The target is a transposase of the ISL3 family from Actinomycetota, and the sequence used here may be only one domain of it. Transposases are enzymes that move segments of DNA from one place in a genome to another.

Target sequence: MRLTRVLHRQAGLERAAVEGVRLDDDTDGEVLVISARPRKGAARRCGRCRARAPWYDRGWGRRWWRHLDFGTLRVVIEAAVPRVDCAEHGPTVIAVPWARHGARFTTAFEDTAAWLAARTSASAVTGLLRIAWRSVVAIVGRAVDAAAGADRLAGLKRIGIDEVAYGKGHAT

The binder is a minibinder of 63 residues, built mainly from helices.

Starting design: GRAEIIAFYANQVSQAIETLNAISADQNSGRGLSDGEKDFFSRMEKISIKVHNDSSQEIRELL

Here is the predicted structure of the unmutated complex.
Amino acid sequence: MRLTRVLHRQAGLERAAVEGVRLDDDTDGEVLVISARPRKGAARRCGRCRARAPWYDRGWGRRWWRHLDFGTLRVVIEAAVPRVDCAEHGPTVIAVPWARHGARFTTAFEDTAAWLAARTSASAVTGLLRIAWRSVVAIVGRAVDAAAGADRLAGLKRIGIDEVAYGKGHAT
Amino acid sequence: GRAEIIAFYANQVSQAIETLNAISADQNSGRGLSDGEKDFFSRMEKISIKVHNDSSQEIRELL
Repeated sequence: MRLTRVLHRQAGLERAAVEGVRLDDDTDGEVLVISARPRKGAARRCGRCRARAPWYDRGWGRRWWRHLDFGTLRVVIEAAVPRVDCAEHGPTVIAVPWARHGARFTTAFEDTAAWLAARTSASAVTGLLRIAWRSVVAIVGRAVDAAAGADRLAGLKRIGIDEVAYGKGHAT
Repeated sequence: GRAEIIAFYANQVSQAIETLNAISADQNSGRGLSDGEKDFFSRMEKISIKVHNDSSQEIRELL
């Protein structure tokens, strides 16, 4: 109960219900496993478009997302990922509040990787986050794509693109 | 640059230690604990110490 509240703040899980916390061992040491599900307000949404949709099936069991390490302790989020019958996309795995659709890493992990990649080499990012080079490339690509959508609304405020060039301007 | 990365890592470690300490402190809520729960909290306390020591060494090596 108190542990759940701490994990909500520290792991960005405010829209999730924590089902349990455990330690697993693997060849690289201990891993903290946080089992979660979306809270009612975030539940039953298409993973691709976030529209509410009726349940379709239980899906293929549980999945894992790598979260940011607690120092040298690896952390993963684990959850069941049933499917919904999305009006636009058909049977689709649900959206989860902690990760982008199709991601193997949490949104917090991906945003951190992108922040680091803008400020240092990909080699340094692989060392700091303990991930492979190809994972850095994939994560940064996903974070850039997400930012491009938001950036159209914010382009007037931050980048040398004037208001009349919004959406189709040249870079300045 | 390098200073931003070190500051980021130190902040991440500080937040992680706070979380691990909160997990360890939860065992002192005054409720009875199962054997599985006692084992979990005992392991978390040891992990918190190890993370503190290992992360301090990693930060020193970055400087």

The site on the target is largely greasy, with charged residues around it. In the starting model, helix 1 of the binder runs past the target's Leu3, Val6, Gln10 and Phe70, and its first turns reach Trp115, Leu116 and Arg119. Helix 2 lies over Val21, Leu23 and Leu32, where the target's Asp25 and Glu30 add negative charge. Every structure and every outcome on this page comes from computation, not from a measurement at the bench.

Each design below is compared with the baseline, meaning the best design so far.

## E4D + F41L + S48A

This design carries three mutations. In the starting binder, Glu4 on helix 1 touches the target's Trp115 and forms a salt bridge with Arg119. Phe41 and Ser48, both on helix 2, have no lasting contact with the target.

Put simply, E4D + F41L + S48A is predicted to make this binder stick to the target much more tightly. It becomes the new baseline.

Asp4 stays against Trp115 and Arg119, Leu41 now meets Met1 and Leu3, and Ala48 meets Phe70. The whole pose also shifts: Phe8 leaves Thr112 and Trp115 for Leu128 and Leu129, and the backbones of Gly1 and the target's Arg119 share a hydrogen bond. The likely reason is extra nonpolar contact from helix 2, though the three mutations can't be separated.

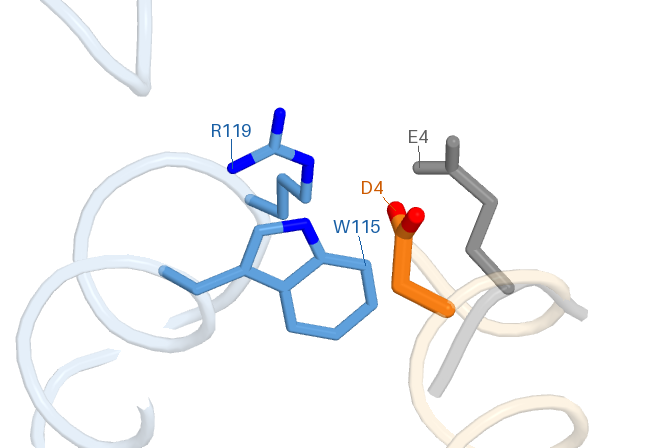
E4D beside the target's Trp115 and Arg119, with the old side chain in gray, the new one in orange and the target's residues in blue. The close-ups each come from a single predicted structure, whose polar contacts are dashed; a bond that most other predictions lack is treated as absent in the text.

## E18Q + F40A

In the baseline, Glu18 on helix 1 touches Val6, forms a salt bridge with the target's Arg9 and hydrogen-bonds to Gln10. Phe40 on helix 2 is buried among Met1, Leu3, Val21, Arg22, Leu23 and Leu32.

There is reason to expect that E18Q + F40A makes binding to the target weaker. The baseline stays.

Gln18 only grazes Val6, Arg9 and Gln10, and Ala40 keeps no more than a faint touch on Leu23. Alanine is probably too small to fill the space that the phenylalanine ring occupied, but this design alone doesn't show which mutation matters more.

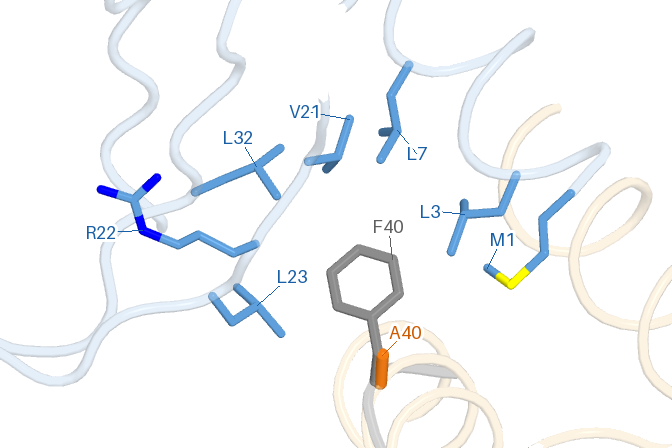
F40A among the target's Met1, Leu3, Leu7, Val21, Arg22, Leu23 and Leu32.

## I5M + L41E

Ile5, near the start of helix 1, rests on the target's Leu128. Leu41, which arrived with the current baseline, sits on Met1 and Leu3.

In the model, the I5M + L41E form of the binder grips the target far less tightly. It is not carried forward.

Met5 turns up against Thr120 instead of Leu128, and Glu41 has no steady partner on the target. A charged side chain is a poor match for nonpolar Met1 and Leu3, which may explain part of the loss. The share due to Met5 is unknown.

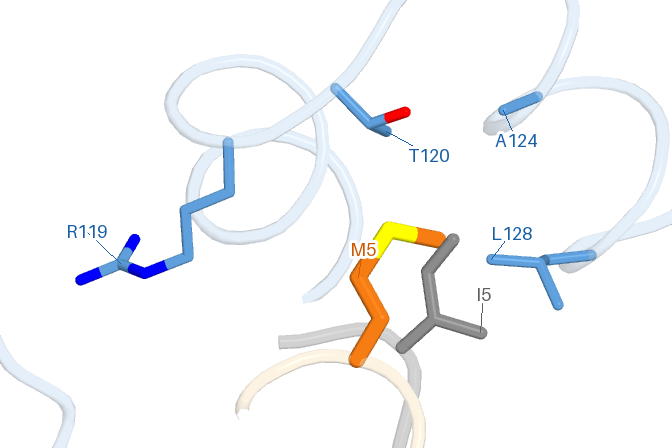
I5M near the target's Arg119, Thr120, Ala124 and Leu128.

## A16I + D26I

Ala16, midway along helix 1, lies against the target's Phe70. Asp26, at the far end of the same helix, touches Met1 and Arg2, and its side chain hydrogen-bonds to the backbone of Arg2 and Leu3.

Predicted affinity for A16I + D26I: a large decline from the baseline, which is kept.

Ile16 still meets Phe70, while Ile26 touches only Leu3. Gln12 also loses its hydrogen bond to the backbone of Gly71, and Leu41 and Met44 both come away from Leu3. Isoleucine has no polar group in its side chain to replace the hydrogen bonds of Asp26, a plausible cause, though the bulkier residue at position 16 could contribute too.

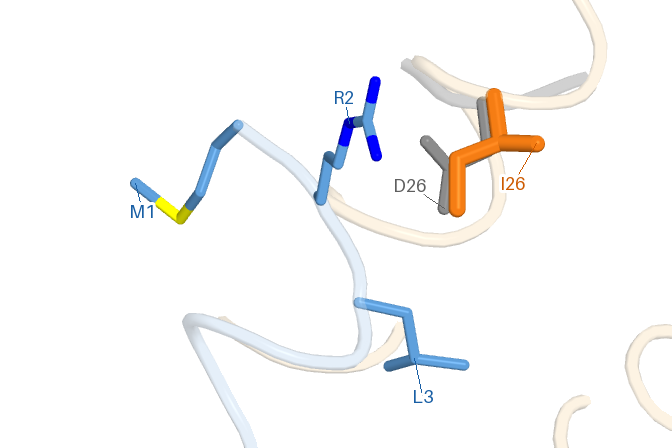
D26I beside the target's Met1, Arg2 and Leu3.

## A16G + E18L + T19S

All three mutations fall on helix 1. Ala16 sits on Phe70, Glu18 pairs with Arg9 and Gln10 while touching Val6, and Thr19 hydrogen-bonds to Gln10 and leans on Phe70.

Binding to the target is what is modelled for the A16G + E18L + T19S variant, and the result is a heavy loss relative to the baseline, which stands.

The model doesn't settle on a trustworthy placement for this variant, so there are no new contacts to read. Glycine tends to loosen a helix, and that may be part of the story. Nothing here separates the three mutations.

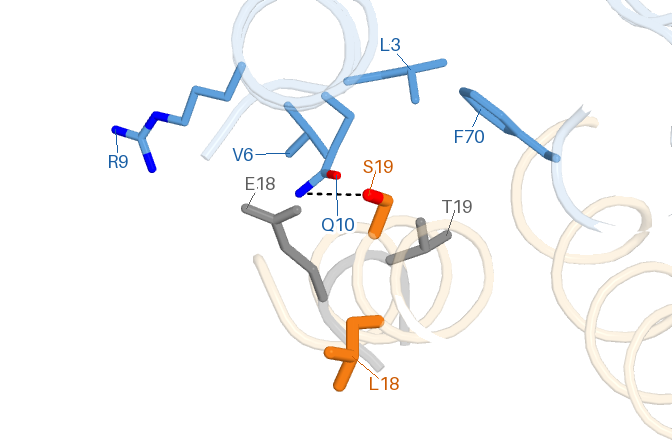
T19S and E18L near the target's Leu3, Val6, Arg9, Gln10 and Phe70.

## E18K + R43K

Glu18 has its salt bridge with the target's Arg9 and its hydrogen bond to Gln10. Arg43 on helix 2 touches Leu23 and forms salt bridges with Asp25 and Glu30.

Put simply, E18K + R43K is expected to leave this binder sticking to the target about as well as before. The baseline doesn't change.

Lys18 only skims Val6 and Gln10, and Lys43 keeps Leu23 but not the two salt bridges. Gln12 gains a hydrogen bond to the backbone of Asp69, and Met44 gains contact with Leu32. These gains may offset what is lost, and neither set of salt bridges looks essential in the model.

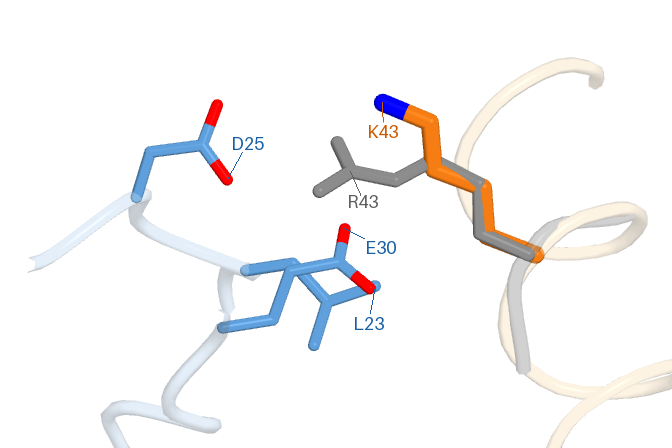
R43K beside the target's Leu23, Asp25 and Glu30.

## F8Q + A22D + V51L

Phe8 on helix 1 packs among Leu116, Leu128 and Leu129 of the target. Ala22, further along, touches Arg2, Leu3 and Val6. Val51 on helix 2 sits against Phe70 and Gly71.

There is reason to expect that F8Q + A22D + V51L makes binding to the target much weaker. The baseline is retained.

No reliable pose comes out of the model, so the new side chains can't be assigned contacts. Two of the mutations place polar or charged groups where the binder met mostly nonpolar residues, which would be expected to cost affinity. How the loss divides among the three stays open.

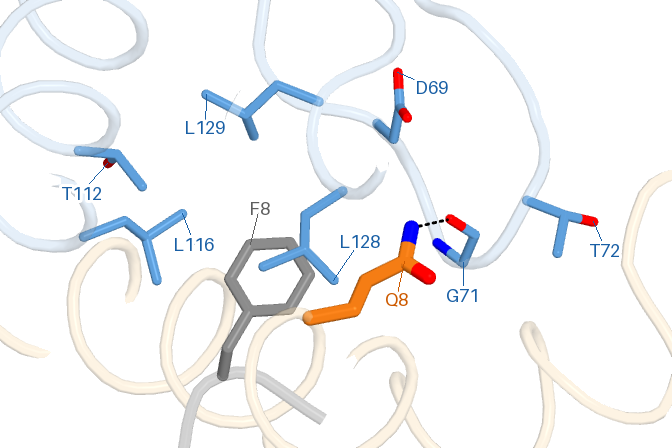
F8Q near the target's Asp69, Gly71, Thr72, Thr112, Leu116, Leu128 and Leu129.

## F40D + R43K

Both mutations are on helix 2. Phe40 fills the greasy patch formed by Met1, Leu3, Val21, Leu23 and Leu32, and also touches Arg22. Arg43 contacts Leu23 and pairs with Asp25 and Glu30.

The F40D + R43K form of the binder is predicted to grip the target less tightly, so the baseline remains in place.

Asp40 finds no steady contact, and Lys43 keeps only Leu23. Met44 picks up Phe70, while Ala22 loses Leu3. Since R43K was also present in a design that held level, the likelier cause is F40D, which puts a negative charge in a nonpolar patch.

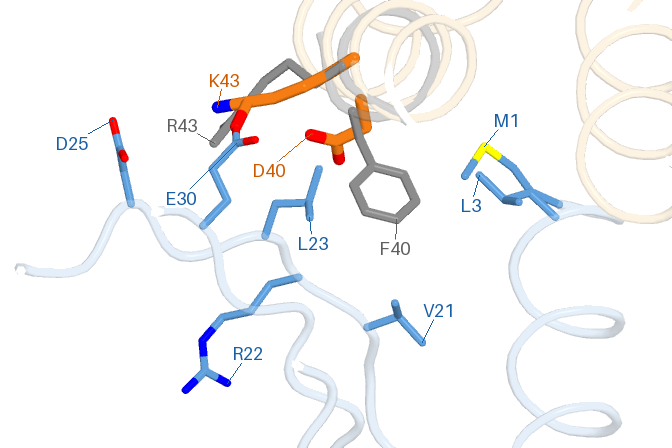
F40D and R43K among the target's Met1, Leu3, Val21, Arg22, Leu23, Asp25 and Glu30.

## E18F + R31L + R43A

Glu18 and Arg43 are the two salt-bridging residues already described, the first to Arg9 and the second to Asp25 and Glu30. Arg31, in the loop between the helices, hardly reaches the target's Met1.

Predicted affinity for E18F + R31L + R43A: no real departure from the baseline, which carries on unchanged.

Phe18 only brushes Val6 and Gln10, Leu31 has no steady contact, and Ala43 scarcely meets Leu23. Thr19 loses its hydrogen bond to Gln10, but Gln12 gains one to the backbone of Asp69 and Met44 gains Leu32. One reading is that these charged side chains sit at the edge of the interface, where they add little.

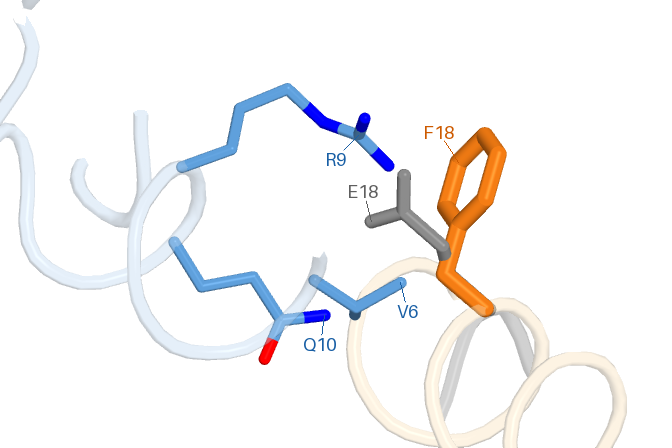
E18F beside the target's Val6, Arg9 and Gln10.

## I5H + D26S + M44R

Ile5 rests on Leu128. Asp26 touches Met1 and Arg2 and hydrogen-bonds to the backbone of Arg2 and Leu3. Met44 on helix 2 sits among Leu3, Leu23 and Leu73.

Binding to the target is what is computed for the I5H + D26S + M44R variant, and the result is a severe loss relative to the baseline, which isn't replaced.

The variant has no dependable pose, so its contacts are unknown. Arginine is a charged residue set among three leucines here, a likely source of trouble, but the other two mutations may matter just as much.

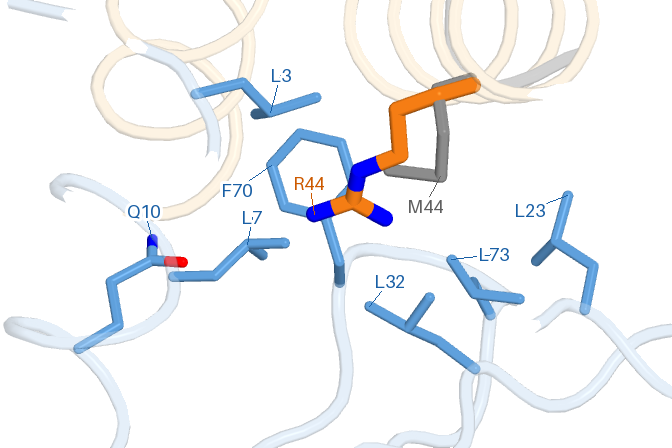
M44R near the target's Leu3, Leu7, Gln10, Leu23, Leu32, Phe70 and Leu73.

## Q12D + A25V + R43I

Gln12 on helix 1 hydrogen-bonds through its side chain to the backbone of Gly71. Ala25, near the end of that helix, makes only slight contact with Arg2. Arg43 has Leu23 and its salt bridges to Asp25 and Glu30.

Put simply, Q12D + A25V + R43I is predicted to make this binder stick to the target far less tightly. The baseline holds.

The model gives no firm position for the variant. Arg43 has already been replaced by lysine and by alanine in designs that stayed level, so losing its charge is an unlikely explanation on its own. The contacts don't say which mutation is to blame.

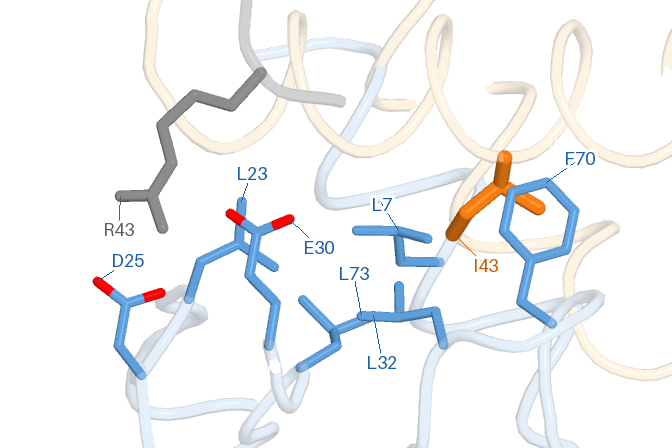
R43I, laid onto the earlier design's pose, near the target's Leu7, Leu23, Asp25, Glu30, Leu32, Phe70 and Leu73.

## F8H + R43Y

Phe8 lies among Leu116, Leu128 and Leu129, and Arg43 pairs with Asp25 and Glu30 over Leu23.

There is reason to expect that F8H + R43Y makes binding to the target weaker. The baseline is not displaced.

Tyr43 does well on paper, touching Leu23, Glu30 and Leu73 and hydrogen-bonding to Glu30. His8, however, only grazes the three leucines. Elsewhere, Gln12 loses its hydrogen bond to Gly71, Ala16 loses Phe70 and Phe40 loses Arg22, while Met44 gains Phe70. Histidine is more polar than phenylalanine and probably suits a leucine-lined spot less well.

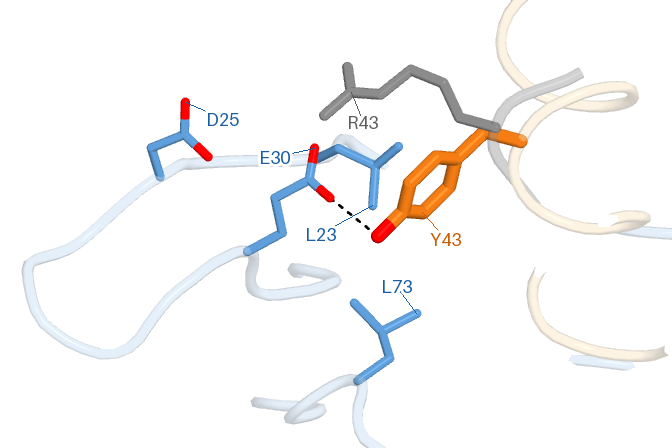
R43Y beside the target's Leu23, Asp25, Glu30 and Leu73.

## I23E + D26L + A48E

Ile23 on helix 1 rests on the target's Leu3. Asp26, one turn on, touches Met1 and Arg2 and hydrogen-bonds to the backbone of Arg2 and Leu3. Ala48 on helix 2 meets Phe70.

In the model, the I23E + D26L + A48E form of the binder grips the target far less tightly, and the baseline is kept.

No believable placement emerges. The design puts charge next to Leu3 and Phe70 and removes it where Asp26 made polar contacts, so a mismatch in polarity is the probable reason. The three effects remain tangled together.

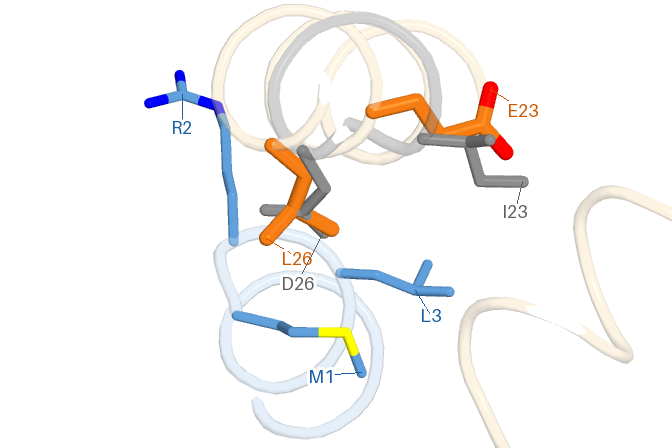
I23E and D26L, laid onto the earlier design's pose, near the target's Met1, Arg2 and Leu3.

## D4E + T19I

Asp4, which came in with the baseline, touches Trp115 and Arg119. Thr19 on helix 1 hydrogen-bonds to Gln10 and leans on Phe70.

Predicted affinity for D4E + T19I: a clear improvement over the baseline. This design takes over as the new baseline.

Glu4 touches the same two residues as Asp4 did. Ile19 spreads over Leu3, Leu7, Gln10 and Phe70, giving up a hydrogen bond for wider nonpolar contact. Gln12 also gains a hydrogen bond to the backbone of Asp69, while Glu18 lets go of Val6. The larger greasy side chain at position 19 is the likelier source of the gain, although D4E came with it.

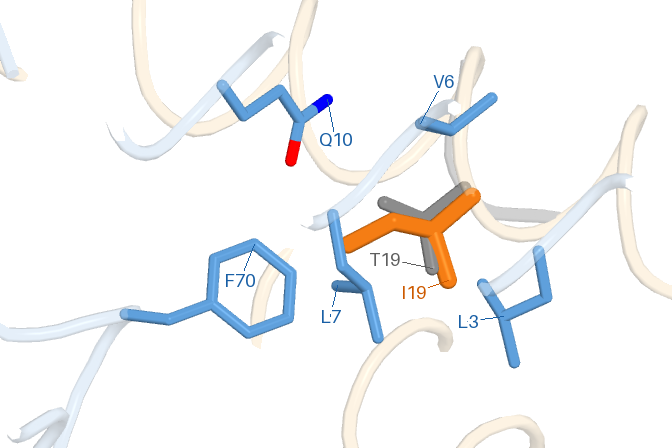
T19I among the target's Leu3, Val6, Leu7, Gln10 and Phe70.

## A16L + I47L

Ala16 sits on Phe70, close to the new Ile19. Ile47 on helix 2 touches Leu23, Phe70 and Leu73.

Binding to the target is what is modelled for the A16L + I47L variant, and the result is a large loss relative to the baseline, which stays.

Leu16 hardly meets Phe70, despite being bigger than alanine. Leu47 keeps Leu23 and reaches Glu30, but leaves Phe70 and Leu73. Gln12 loses Asp69, Phe40 loses Leu7 and Ala48 loses Phe70, while Met44 gains Leu32. Extra bulk at position 16 may push the helix away from Phe70, though I47L could share the blame.

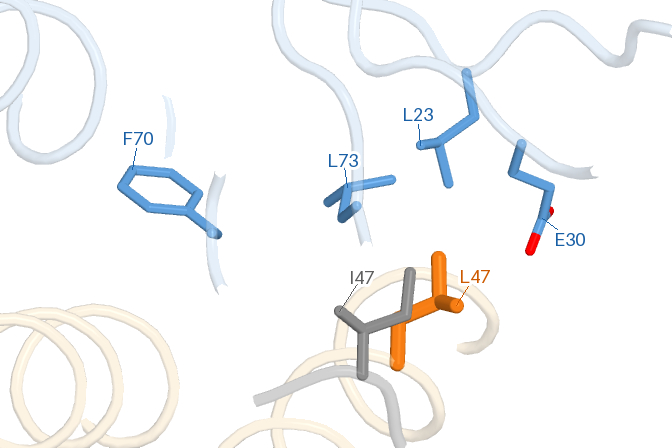
I47L beside the target's Leu23, Glu30, Phe70 and Leu73.

## E18S + I47V

In the present baseline, Glu18 has a salt bridge with Arg9 and a hydrogen bond to Gln10. Ile47 touches Leu23, Phe70 and Leu73.

Put simply, E18S + I47V is expected to make this binder stick to the target about as firmly as before. The baseline stands.

Ser18 just brushes Val6 and Gln10. Val47 keeps Phe70 and Leu73 but gives up Leu23. Valine is slightly smaller than isoleucine and equally nonpolar, which probably makes it an easy substitute here.

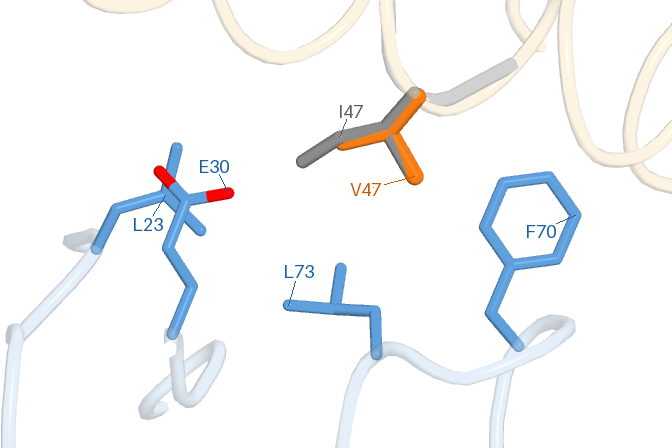
I47V near the target's Leu23, Glu30, Phe70 and Leu73.

## E18A + R31F

Glu18 again brings its salt bridge to Arg9 and its hydrogen bond to Gln10. Arg31 in the loop makes only marginal contact with Met1.

There is reason to expect that E18A + R31F makes binding to the target neither stronger nor weaker to any real degree. The baseline is unchanged.

Ala18 skims Val6 and Gln10, and Phe31 has no steady contact. The binder's Leu33 gains Met1. Both positions probably lie at the rim, where a change of side chain costs little.

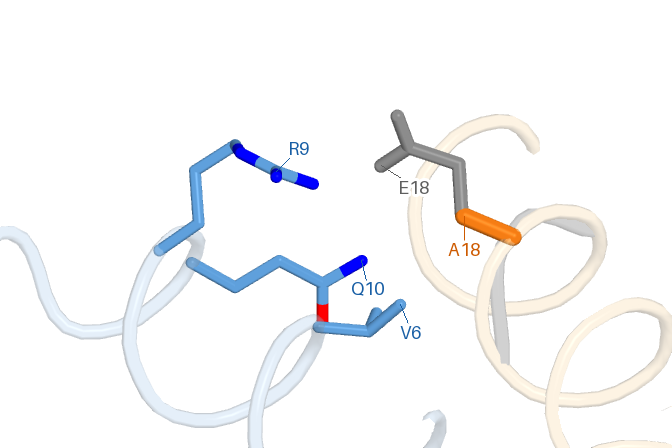
E18A beside the target's Val6, Arg9 and Gln10.

## E18R + I23M

Glu18 pairs with Arg9 and Gln10, and Ile23 rests on Leu3.

In the model, the E18R + I23M form of the binder grips the target much less tightly. It is set aside and the baseline remains.

The pose is too uncertain to read. Arg18 would bring a positive charge near the target's Arg9, but lysine at the same position did no harm in an earlier design, so repulsion alone is a weak explanation. I23M may matter more, and the contacts can't confirm it.

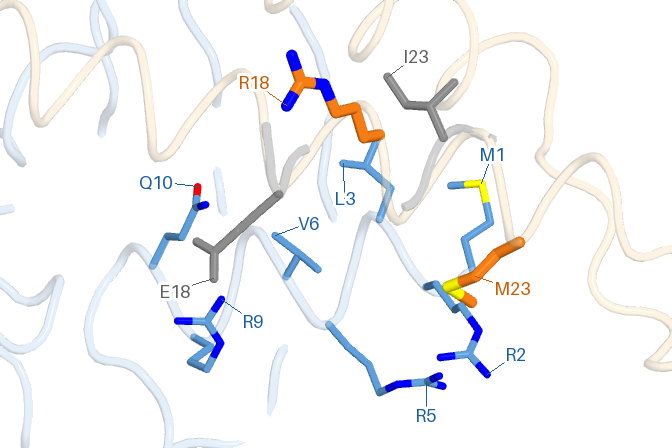
E18R and I23M, laid onto the earlier design's pose, near the target's Met1, Arg2, Leu3, Arg5, Val6, Arg9 and Gln10.

## F8Y + R31D

Phe8 packs against Leu128 and Leu129, and Arg31 barely reaches Met1.

Predicted affinity for F8Y + R31D: no meaningful departure from the baseline, which is kept.

Tyr8 stays on both leucines and adds a hydrogen bond to the backbone of Leu128, while Asp31 has no steady contact. Tyrosine keeps the aromatic ring, which probably explains why it is tolerated.

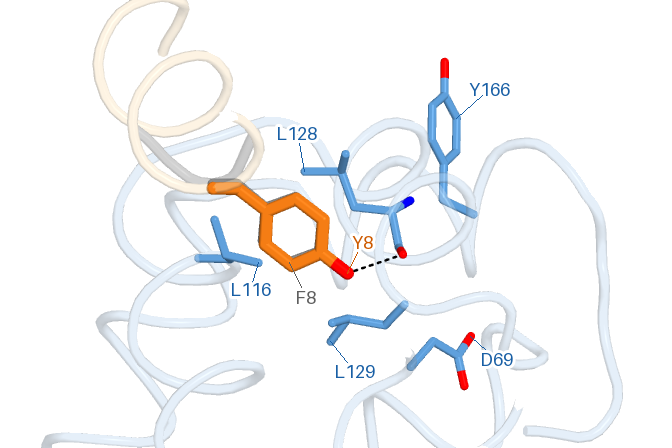
F8Y among the target's Asp69, Leu116, Leu128, Leu129 and Tyr166.

## The best design

The overall best is the D4E + T19I design. Compared with the start, it carries T19I, F41L and S48A, with Glu4 restored. Its predicted binding is far stronger than that of the starting design, and its modelled interface is confident.

Final design: GRAEIIAFYANQVSQAIEILNAISADQNSGRGLSDGEKDFLSRMEKIAIKVHNDSSQEIRELL

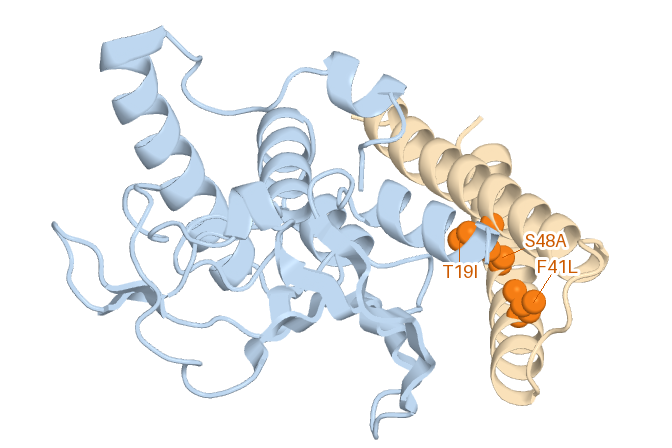
The whole final complex, with the target in pale blue, the binder in pale orange and the side chains that differ from the start as orange spheres.

## What this target wants from a binder

The predictions favor a nonpolar core. Position 40 wants a large aromatic side chain to fill the patch around Leu3, Val21, Leu23 and Leu32, since both alanine and aspartate there go with weaker binding. Position 8 wants an aromatic ring against Leu128 and Leu129: tyrosine holds level, while the designs with histidine or glutamine lose. Position 19 appears to gain from isoleucine, which covers Leu3, Leu7 and Phe70. Position 47 accepts valine as well as isoleucine, whereas leucine appears only in a losing design.

Other positions call for more caution, because their mutations never came alone. Position 16 seems to want alanine against Phe70, as glycine, isoleucine and leucine all appear in designs that lose heavily. Position 26 seems to want aspartate, for its hydrogen bonds to the backbone of Arg2 and Leu3; isoleucine, serine and leucine all go with large losses. Keeping nonpolar residues at positions 5, 23, 41, 44 and 48 looks prudent, and charge there is best avoided.

The rim is more forgiving. Position 18 tolerates lysine, phenylalanine, serine and alanine, position 31 tolerates every change tried, and position 43 can give up its salt bridges to Asp25 and Glu30. On these predictions, effort is better spent on filling the greasy center than on adding charge pairs at the edge.